Designing a minibinder for a Tox-REase-7 domain

The chemical problem at this site is how to grip a surface that offers so much bare backbone. The target, a Tox-REase-7 domain-containing protein from Pseudomonadota, presents glycine-rich segments and a strand edge among a mix of hydrophobic and charged side chains. A binder has to cover these without stranding polar groups away from water. The structures and effects described here are computed predictions, not measurements, and real binding may differ.

The target sequence is: MPQITINRQNGTLFEQQVVEAFDHVGGVKNTTPVTVQLSSGIEVTTIPDLWGKNVGGMLEVKNVQNLSMSNQLRAQIQHATETGQPLNLVVSPRTNNVSGNLLEGVRSTGGNVYRYDPKTGVISEF

The starting minibinder, 84 residues long, is: MKKFTKEGKKLLAKFRESQNKFIKKEFKKLKKKLGRDVTVKELAEIHLKFAKSVKKLVKELAKKAPPDSGFTPGGYLSNVKDLN

Predicted starting complex, target first:
């Protein structure tokens, strides 16, 4: 396998683990894109990872060491604000930092930022 | 995508404030009781408990939500059913 394919498969493993964990409580894998025009005029299309009947709205999964604001996350936050569906973020145990403006943006939608540990199956607040 | 009305936005803000306060309080309470972080099922049960506590507000909010917003009463009102 090419190294790029292996790295992408590793990233999707954590996403799959989160999807499986939330499936047991009614989370549904989302394949429907949302398109938002940001205040900058840039049009962004993004696919939030789960559509969450029982997760309090939408849920986006990130497996990175440092998580900061991005246009995709801005679009998801704006979509959540406009639709009234909260946005939640789930990060992995390797995530050391989530920027303050991202934390505030997510929480302003009524959602939160959580850390999920697939070894123990527990969720903590970031 | 259609947006909430001005009246609907006011109800949504009240709902979000209530949700944030309740979820945070129950999360801390349960974590302290258990001596560990909560499972995904335990988190969902906290959301279920919130949904039961605000049934009337959720129904009013659903009436004011945009038709195609993705905000459905099922997402909050069906939490009980989906945890069975």
């Amino acid at each position: 396998m090419p190294q790029i394919t292996i790295n992408r498969q590793n990233g999707t493993l954590f996403e799959q683990q989160v999807v499986e964990a939330f499936d047991h409580v009614g989370g549904v894998k989302n394949t429907t894109p949302v398109t938002v025009q940001l205040s900058s005029g840039i049009e962004v299309t993004t696919i939030p990872d789960l559509w969450g009947k029982n997760v309090g709205g939408m849920l986006e999964v990130k497996n990175v060491q440092n998580l900061s604001m991005s246009n995709q996350l801005r679009a998801q936050i704006q979509h959540a604000t406009e639709t009234g569906q909260p946005l939640n973020l789930v990060v992995s145990p390797r995530t050391n930092n989530v920027s303050g403006n991202l934390l505030e943006g997510v929480r302003s939608t009524g959602g939160n930022v959580y850390r999920y540990d697939p070894k123990t199956g527990v969720i903590s607040e970031f | 995508m259609k947006k909430f009305t001005k009246e609907g936005k006011k109800l949504l803000a009240k709902f979000r404030e209530s949700q944030n306060k309740f979820i945070k309080k129950e999360f801390k309470k349960l974590k302290k009781k258990l001596g560990r972080d909560v499972t995904v099922k335990e988190l969902a049960e906290i959301h279920l408990k919130f949904a039961k506590s605000v049934k009337k507000l959720v129904k009013e909010l659903a009436k004011k939500a945009p038709p195609d917003s993705g905000f459905t009463p099922g997402g909050y009102l069906s939490n009980v059913k989906d945890l069975n």

In the starting design, the binder's first helix runs past target G84, T109 and G110 to the strand at I123 to E125. Binder V38, in the connecting loop, pairs its backbone with target I123. The second helix covers target F22, V25 and Y114, and the binder's tail reaches target G56 and T83 to Q85.

The first mutant, N20->H, probably improves binding, according to the prediction. On the binder's first helix, N20 only grazes target R107, G110 and G111. Histidine rests against all three and hydrogen bonds to the R107 backbone, and the binder shifts its position. A flat ring plausibly covers this glycine-rich patch better than a short amide does. This becomes the best design so far.

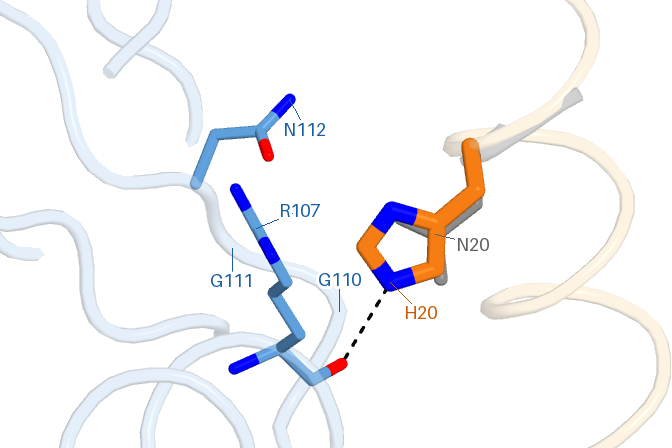
N20->H beside target R107, G110, G111 and N112, with the old side chain in gray, the new one in orange and target residues in blue. Only one of the repeated predictions is pictured each time, with dashes for its possible hydrogen bonds; some don't hold up in repeat predictions, and the text doesn't count them.

The predicted affinity of the double mutant F15->I and A51->L increases. Neither residue at position 15, on the first helix, holds a steady target contact. On the second helix, leucine reaches target K53 where alanine makes no lasting contact, presumably using the hydrocarbon stem of the lysine. The pose shifts, and binder R16, Q19 and H47 gain hydrogen bonds to the target backbone. This comparison cannot separate the two mutations, and both are carried forward.

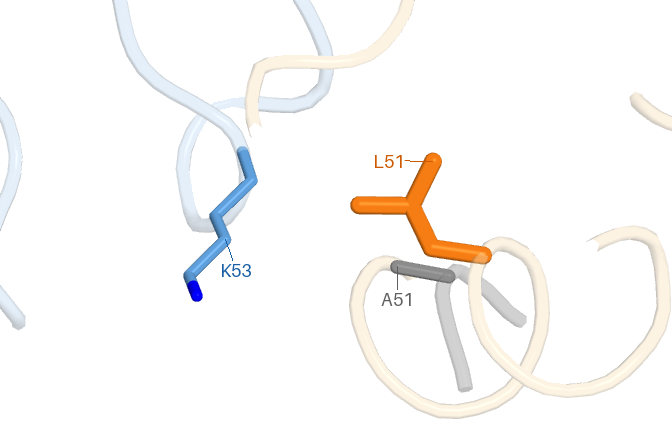
A51->L beside target K53.

With F27->M and V38->P applied, predicted binding is greatly reduced. Binder F27 lies against target Y114 and I123 to E125, while V38 pairs with I123. The mutant docks differently, with M27 against target H24 and P38 just brushing H24, V25 and N54. Proline has no backbone NH and restricts the chain, which could disrupt the strand pairing, though either mutation might contribute. The pair is dropped.

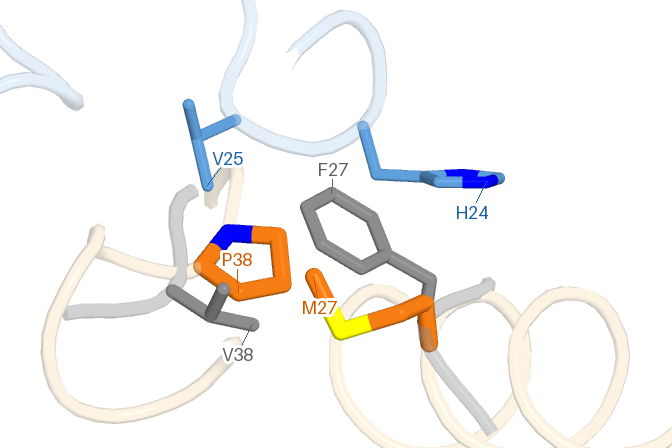
F27->M and V38->P near target H24 and V25, with the old binder laid onto the new pose.

Together, L77->V and N84->I are predicted to be detrimental relative to the best design so far. Both sit in the binder's tail, where neither original residue steadily touches the target. V77 picks up target K53 and I84 stays uninvolved, but binder H47 loses its hydrogen bonds to the backbone of target N54 and G56. That loss may outweigh the added packing. Neither mutation is kept.

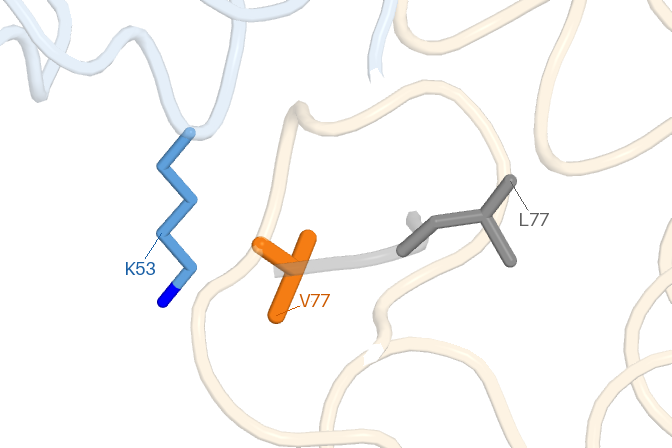
L77->V beside target K53, with the old binder laid onto the new pose.

The mutant carrying H20->F and F27->M has higher predicted affinity than the best design so far. F20 gives up the histidine's hydrogen bond and lies across target R107, G110 and N112. M27 keeps target Y114 and S124 but lets go of I123 and E125. Elsewhere, binder Q19 gains a hydrogen bond to the target G56 backbone, while R16 loses one to T109. Both mutations are carried forward and share the credit. Since methionine is tolerated here, proline looks the likelier culprit in the earlier pair.

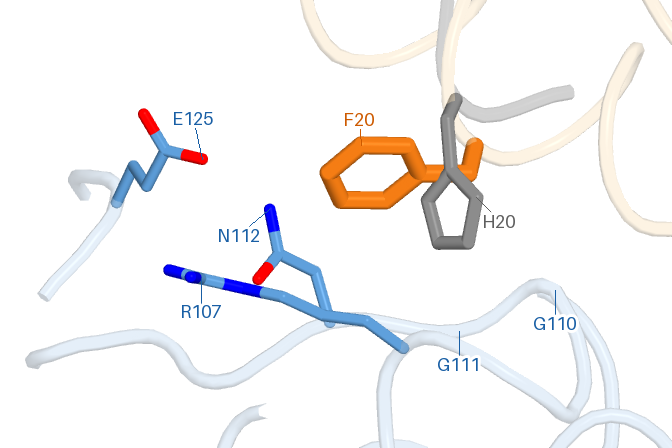
H20->F among target R107, G110, G111, N112 and E125.

I15->F, which restores the starting residue, is expected to improve binding. Isoleucine has no steady partner, whereas phenylalanine now meets target P86, and aromatic rings generally stack well against proline. Binder S69, G70 and F71 also settle onto target T83 and G84, although R16 and H47 each lose a hydrogen bond. The mutation is kept, and it suggests that A51->L was the useful half of the earlier double mutant.

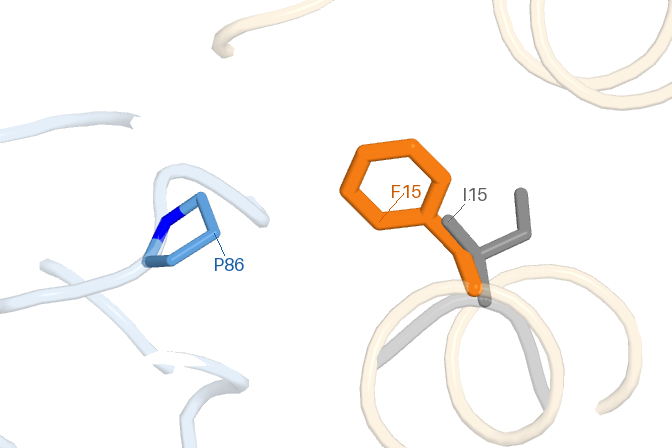
I15->F beside target P86.

The N79->Q mutant's predicted affinity is about the same. In the binder's tail, N79 hydrogen bonds to the backbone of target G26, while the longer glutamine leans on target W51 instead. One modest interaction seems to substitute for another, and the best design so far keeps N79.

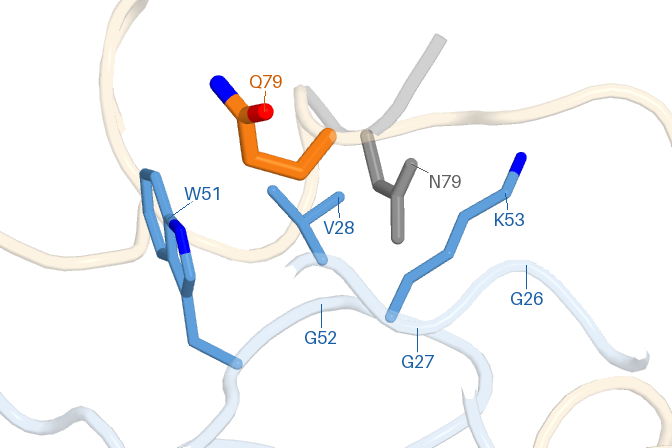
N79->Q with target G26, G27, V28, W51, G52 and K53.

With M1->I applied, modelled binding is maintained. The binder's first residue touches target E82 either way, so this chain end apparently accepts both a flexible and a branched hydrophobic side chain. A new contact between binder V80 and target K53 brings no clear benefit, and M1 stays.

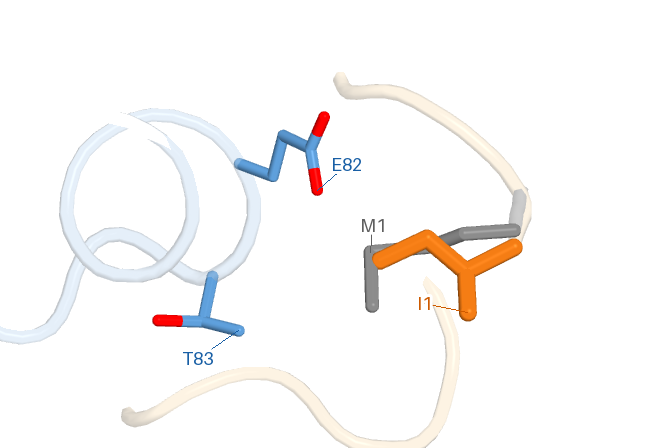
M1->I near target E82 and T83.

K41->Q is predicted to be neutral for binding. Both side chains reach from the binder's second helix to target V25. A valine offers only a nonpolar surface, so the contact probably relies on the methylene groups that lysine and glutamine share, with little role for the charge. The design keeps K41.

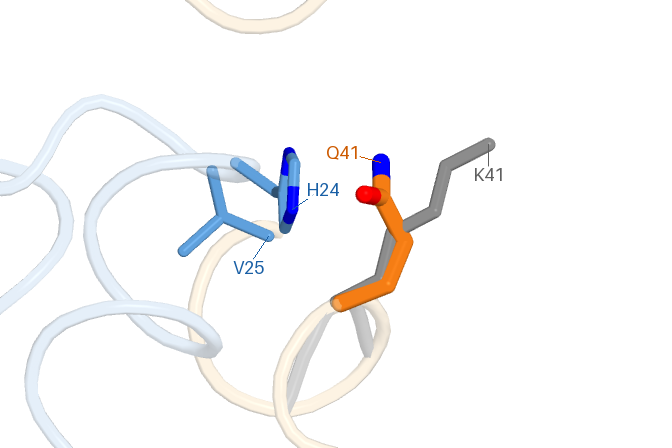
K41->Q beside target H24 and V25.

The mutant combining F4->H and K81->H has lower predicted affinity than the best design so far. Near the binder's N terminus, H4 replaces the phenylalanine's packing against target T83 with a hydrogen bond to its backbone. In the tail, H81 loses the lysine's contact with target G26. Binder Y76 also loses its backbone pairing with target K53, and L77 comes off that lysine. A loosened tail is a plausible cause, but neither mutation is tested alone, and both are dropped.

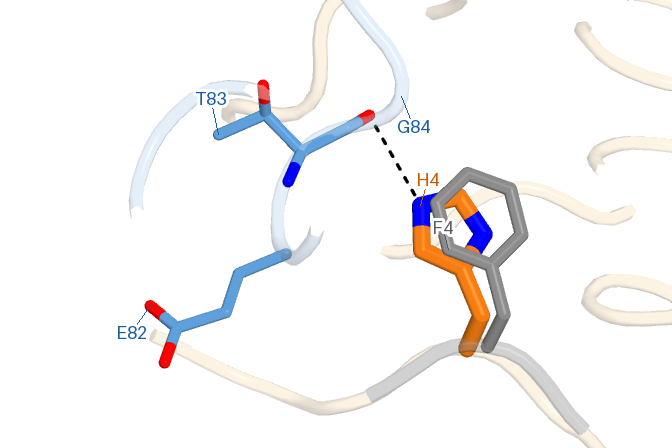
F4->H beside target E82, T83 and G84.

Y76->F is expected to impair binding severely. Binder Y76 nestles among target G52, K53, G56, G57, Q85 and P86 and pairs its backbone with K53. Phenylalanine instead meets target F22, L59 and N88, the pose shifts, and binder R16 and Q19 each lose a hydrogen bond. The hydroxyl has no evident hydrogen bond partner on the target, but its polarity may suit this backbone-lined spot, leaving a bare ring to favor greasier neighbors. Y76 stays.

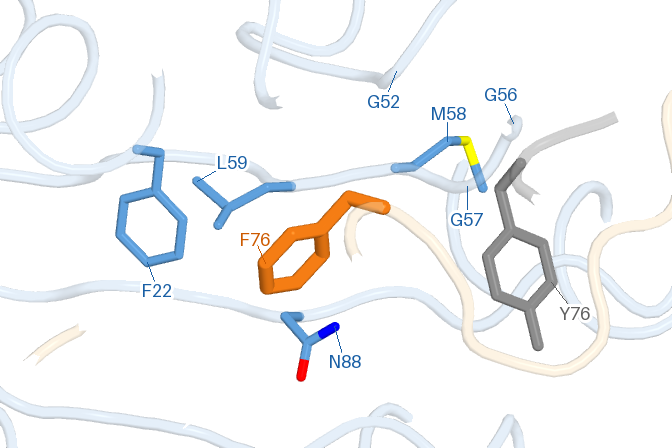
Y76->F with target F22, G52, G56, G57, M58, L59 and N88, with the old binder laid onto the new pose.

The I23->L mutant's predicted affinity decreases. Either residue on the binder's first helix only skims target Y114, so the direct contacts do not explain the result. Elsewhere some contacts form, while binder Q19, F20 and L48 lose packing against target P86, G110 and N54, respectively. The changed branching may subtly alter how the helices sit. I23 is retained.

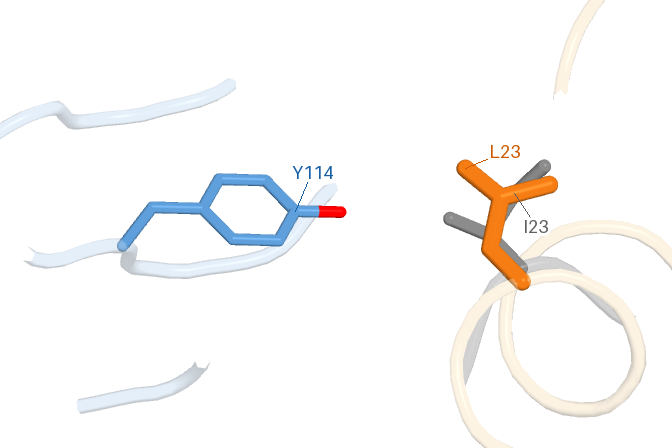
I23->L near target Y114.

With Y76->S applied, predicted binding falls sharply. Serine touches only target W51, giving up the tyrosine's broad footprint and its backbone pairing with K53. Binder S69 and G70 also come away from target T83. Taken with the phenylalanine mutant, this suggests that neither a hydroxyl nor a ring is sufficient alone. The design keeps the tyrosine, which has both.

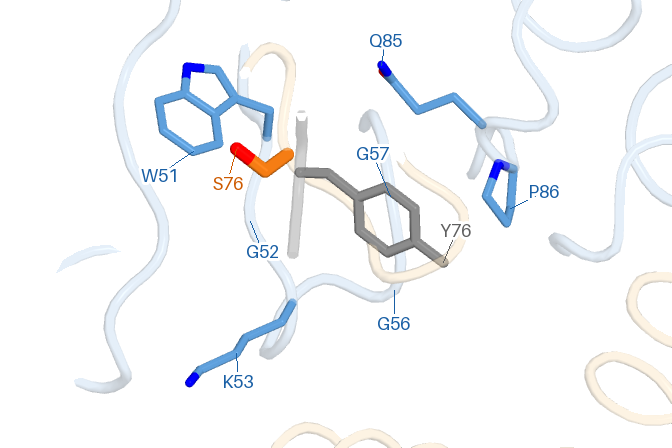
Y76->S among target W51, G52, K53, G56, G57, Q85 and P86.

L43->F together with L83->V is predicted to be neutral relative to the best design so far. On the second helix, F43 keeps the leucine's contacts with target Y114 and I123 and adds F22. In the tail, V83 rests on target V25, where L83 only grazes K53. Binder V40 trades target I123 for V25, so the packing may be redistributed more than improved. Neither mutation is adopted.

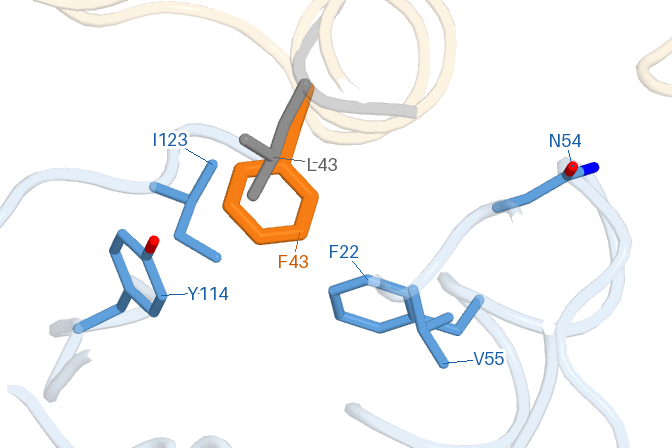
L43->F with target F22, N54, V55, Y114 and I123.

For the mutant with R16->T and G70->H, computed affinity is lower. T16 still touches target T109 and G110 but lacks the arginine's hydrogen bond to the T81 backbone, probably because it is too short. H70 loses the glycine's backbone pairing with target T83, perhaps because this loop has little room for a side chain. The tail's hold on target K53 also loosens. Either mutation could be responsible, and both are dropped.

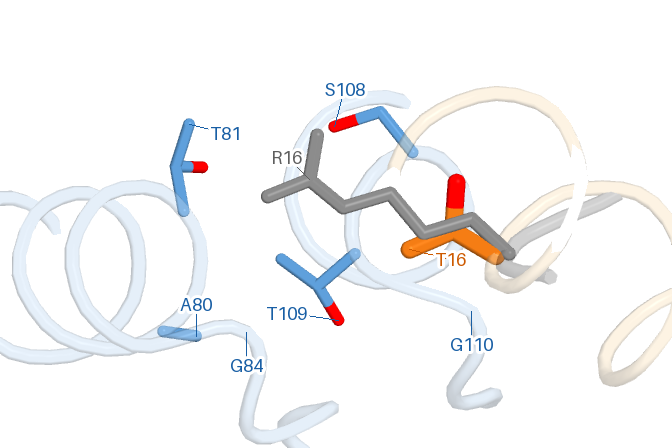
R16->T near target A80, T81, G84, S108, T109 and G110.

V38->F is predicted to weaken binding greatly. The backbone pairing with target I123 survives, and the ring even adds packing there, so the local contacts do not account for the loss. Farther off, binder R16 gains hydrogen bonds, but Q19 loses its bonds to target G56 and G110 and its contact with P86. Extra bulk in the connecting loop may disturb how the first helix is seated. V38 stays.

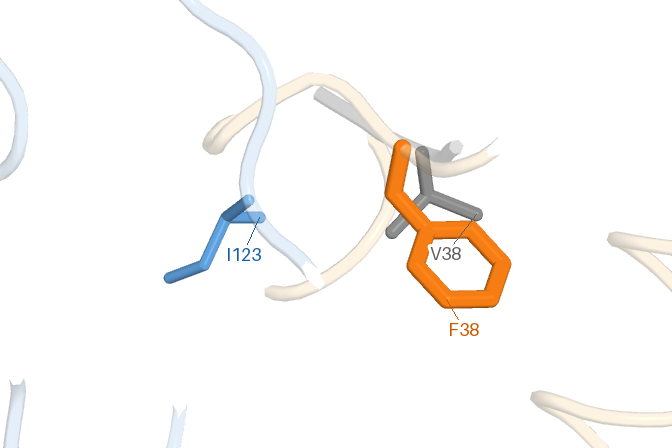
V38->F beside target I123.

The best design overall is the one obtained with I15->F. It differs from the start by N20->F, F27->M and A51->L, is predicted to bind far better, and has a confidently modelled interface.

Its sequence is: MKKFTKEGKKLLAKFRESQFKFIKKEMKKLKKKLGRDVTVKELAEIHLKFLKSVKKLVKELAKKAPPDSGFTPGGYLSNVKDLN

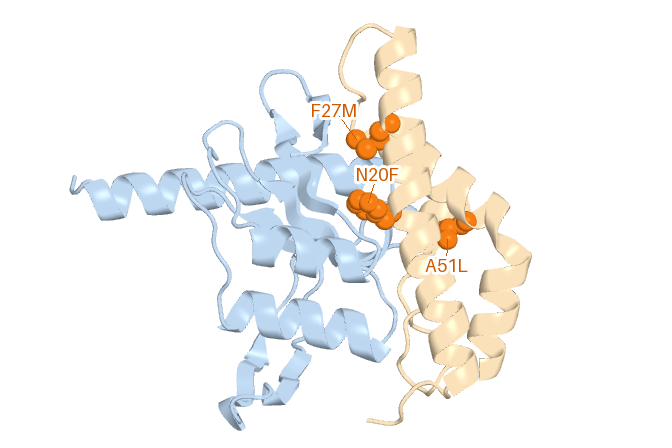
The whole final complex, with the target in pale blue, the binder in pale orange and the side chains that differ from the start as orange spheres.

Against this target, the predictions favor rings laid over the glycine and proline surfaces, with long polar side chains reaching the backbone between them. On the binder's first helix, that means F15 against target P86, F20 across target R107, G110 and N112, and R16 and Q19 hydrogen bonding to the backbone of target T81, G56 and G110. Binder K24 adds a salt bridge to target E125. Hydrophobic side chains at binder positions 27, 40 and 43 cover the region around target Y114 and I123, while L48 and L51 lie against target K53.

The predictions also favor keeping the backbone pairings of binder V38 with target I123, G70 with T83, and Y76 with K53. Position 76 does best with tyrosine, position 38 with compact valine, and position 23 with isoleucine over leucine. Binder positions 1, 41, 43, 79 and 83 tolerate the substitutions tried. The changes to avoid are removing the ring or hydroxyl of Y76, putting a bulky ring or probably a proline at position 38, and accepting a new local contact at the cost of the tail's hold on the target.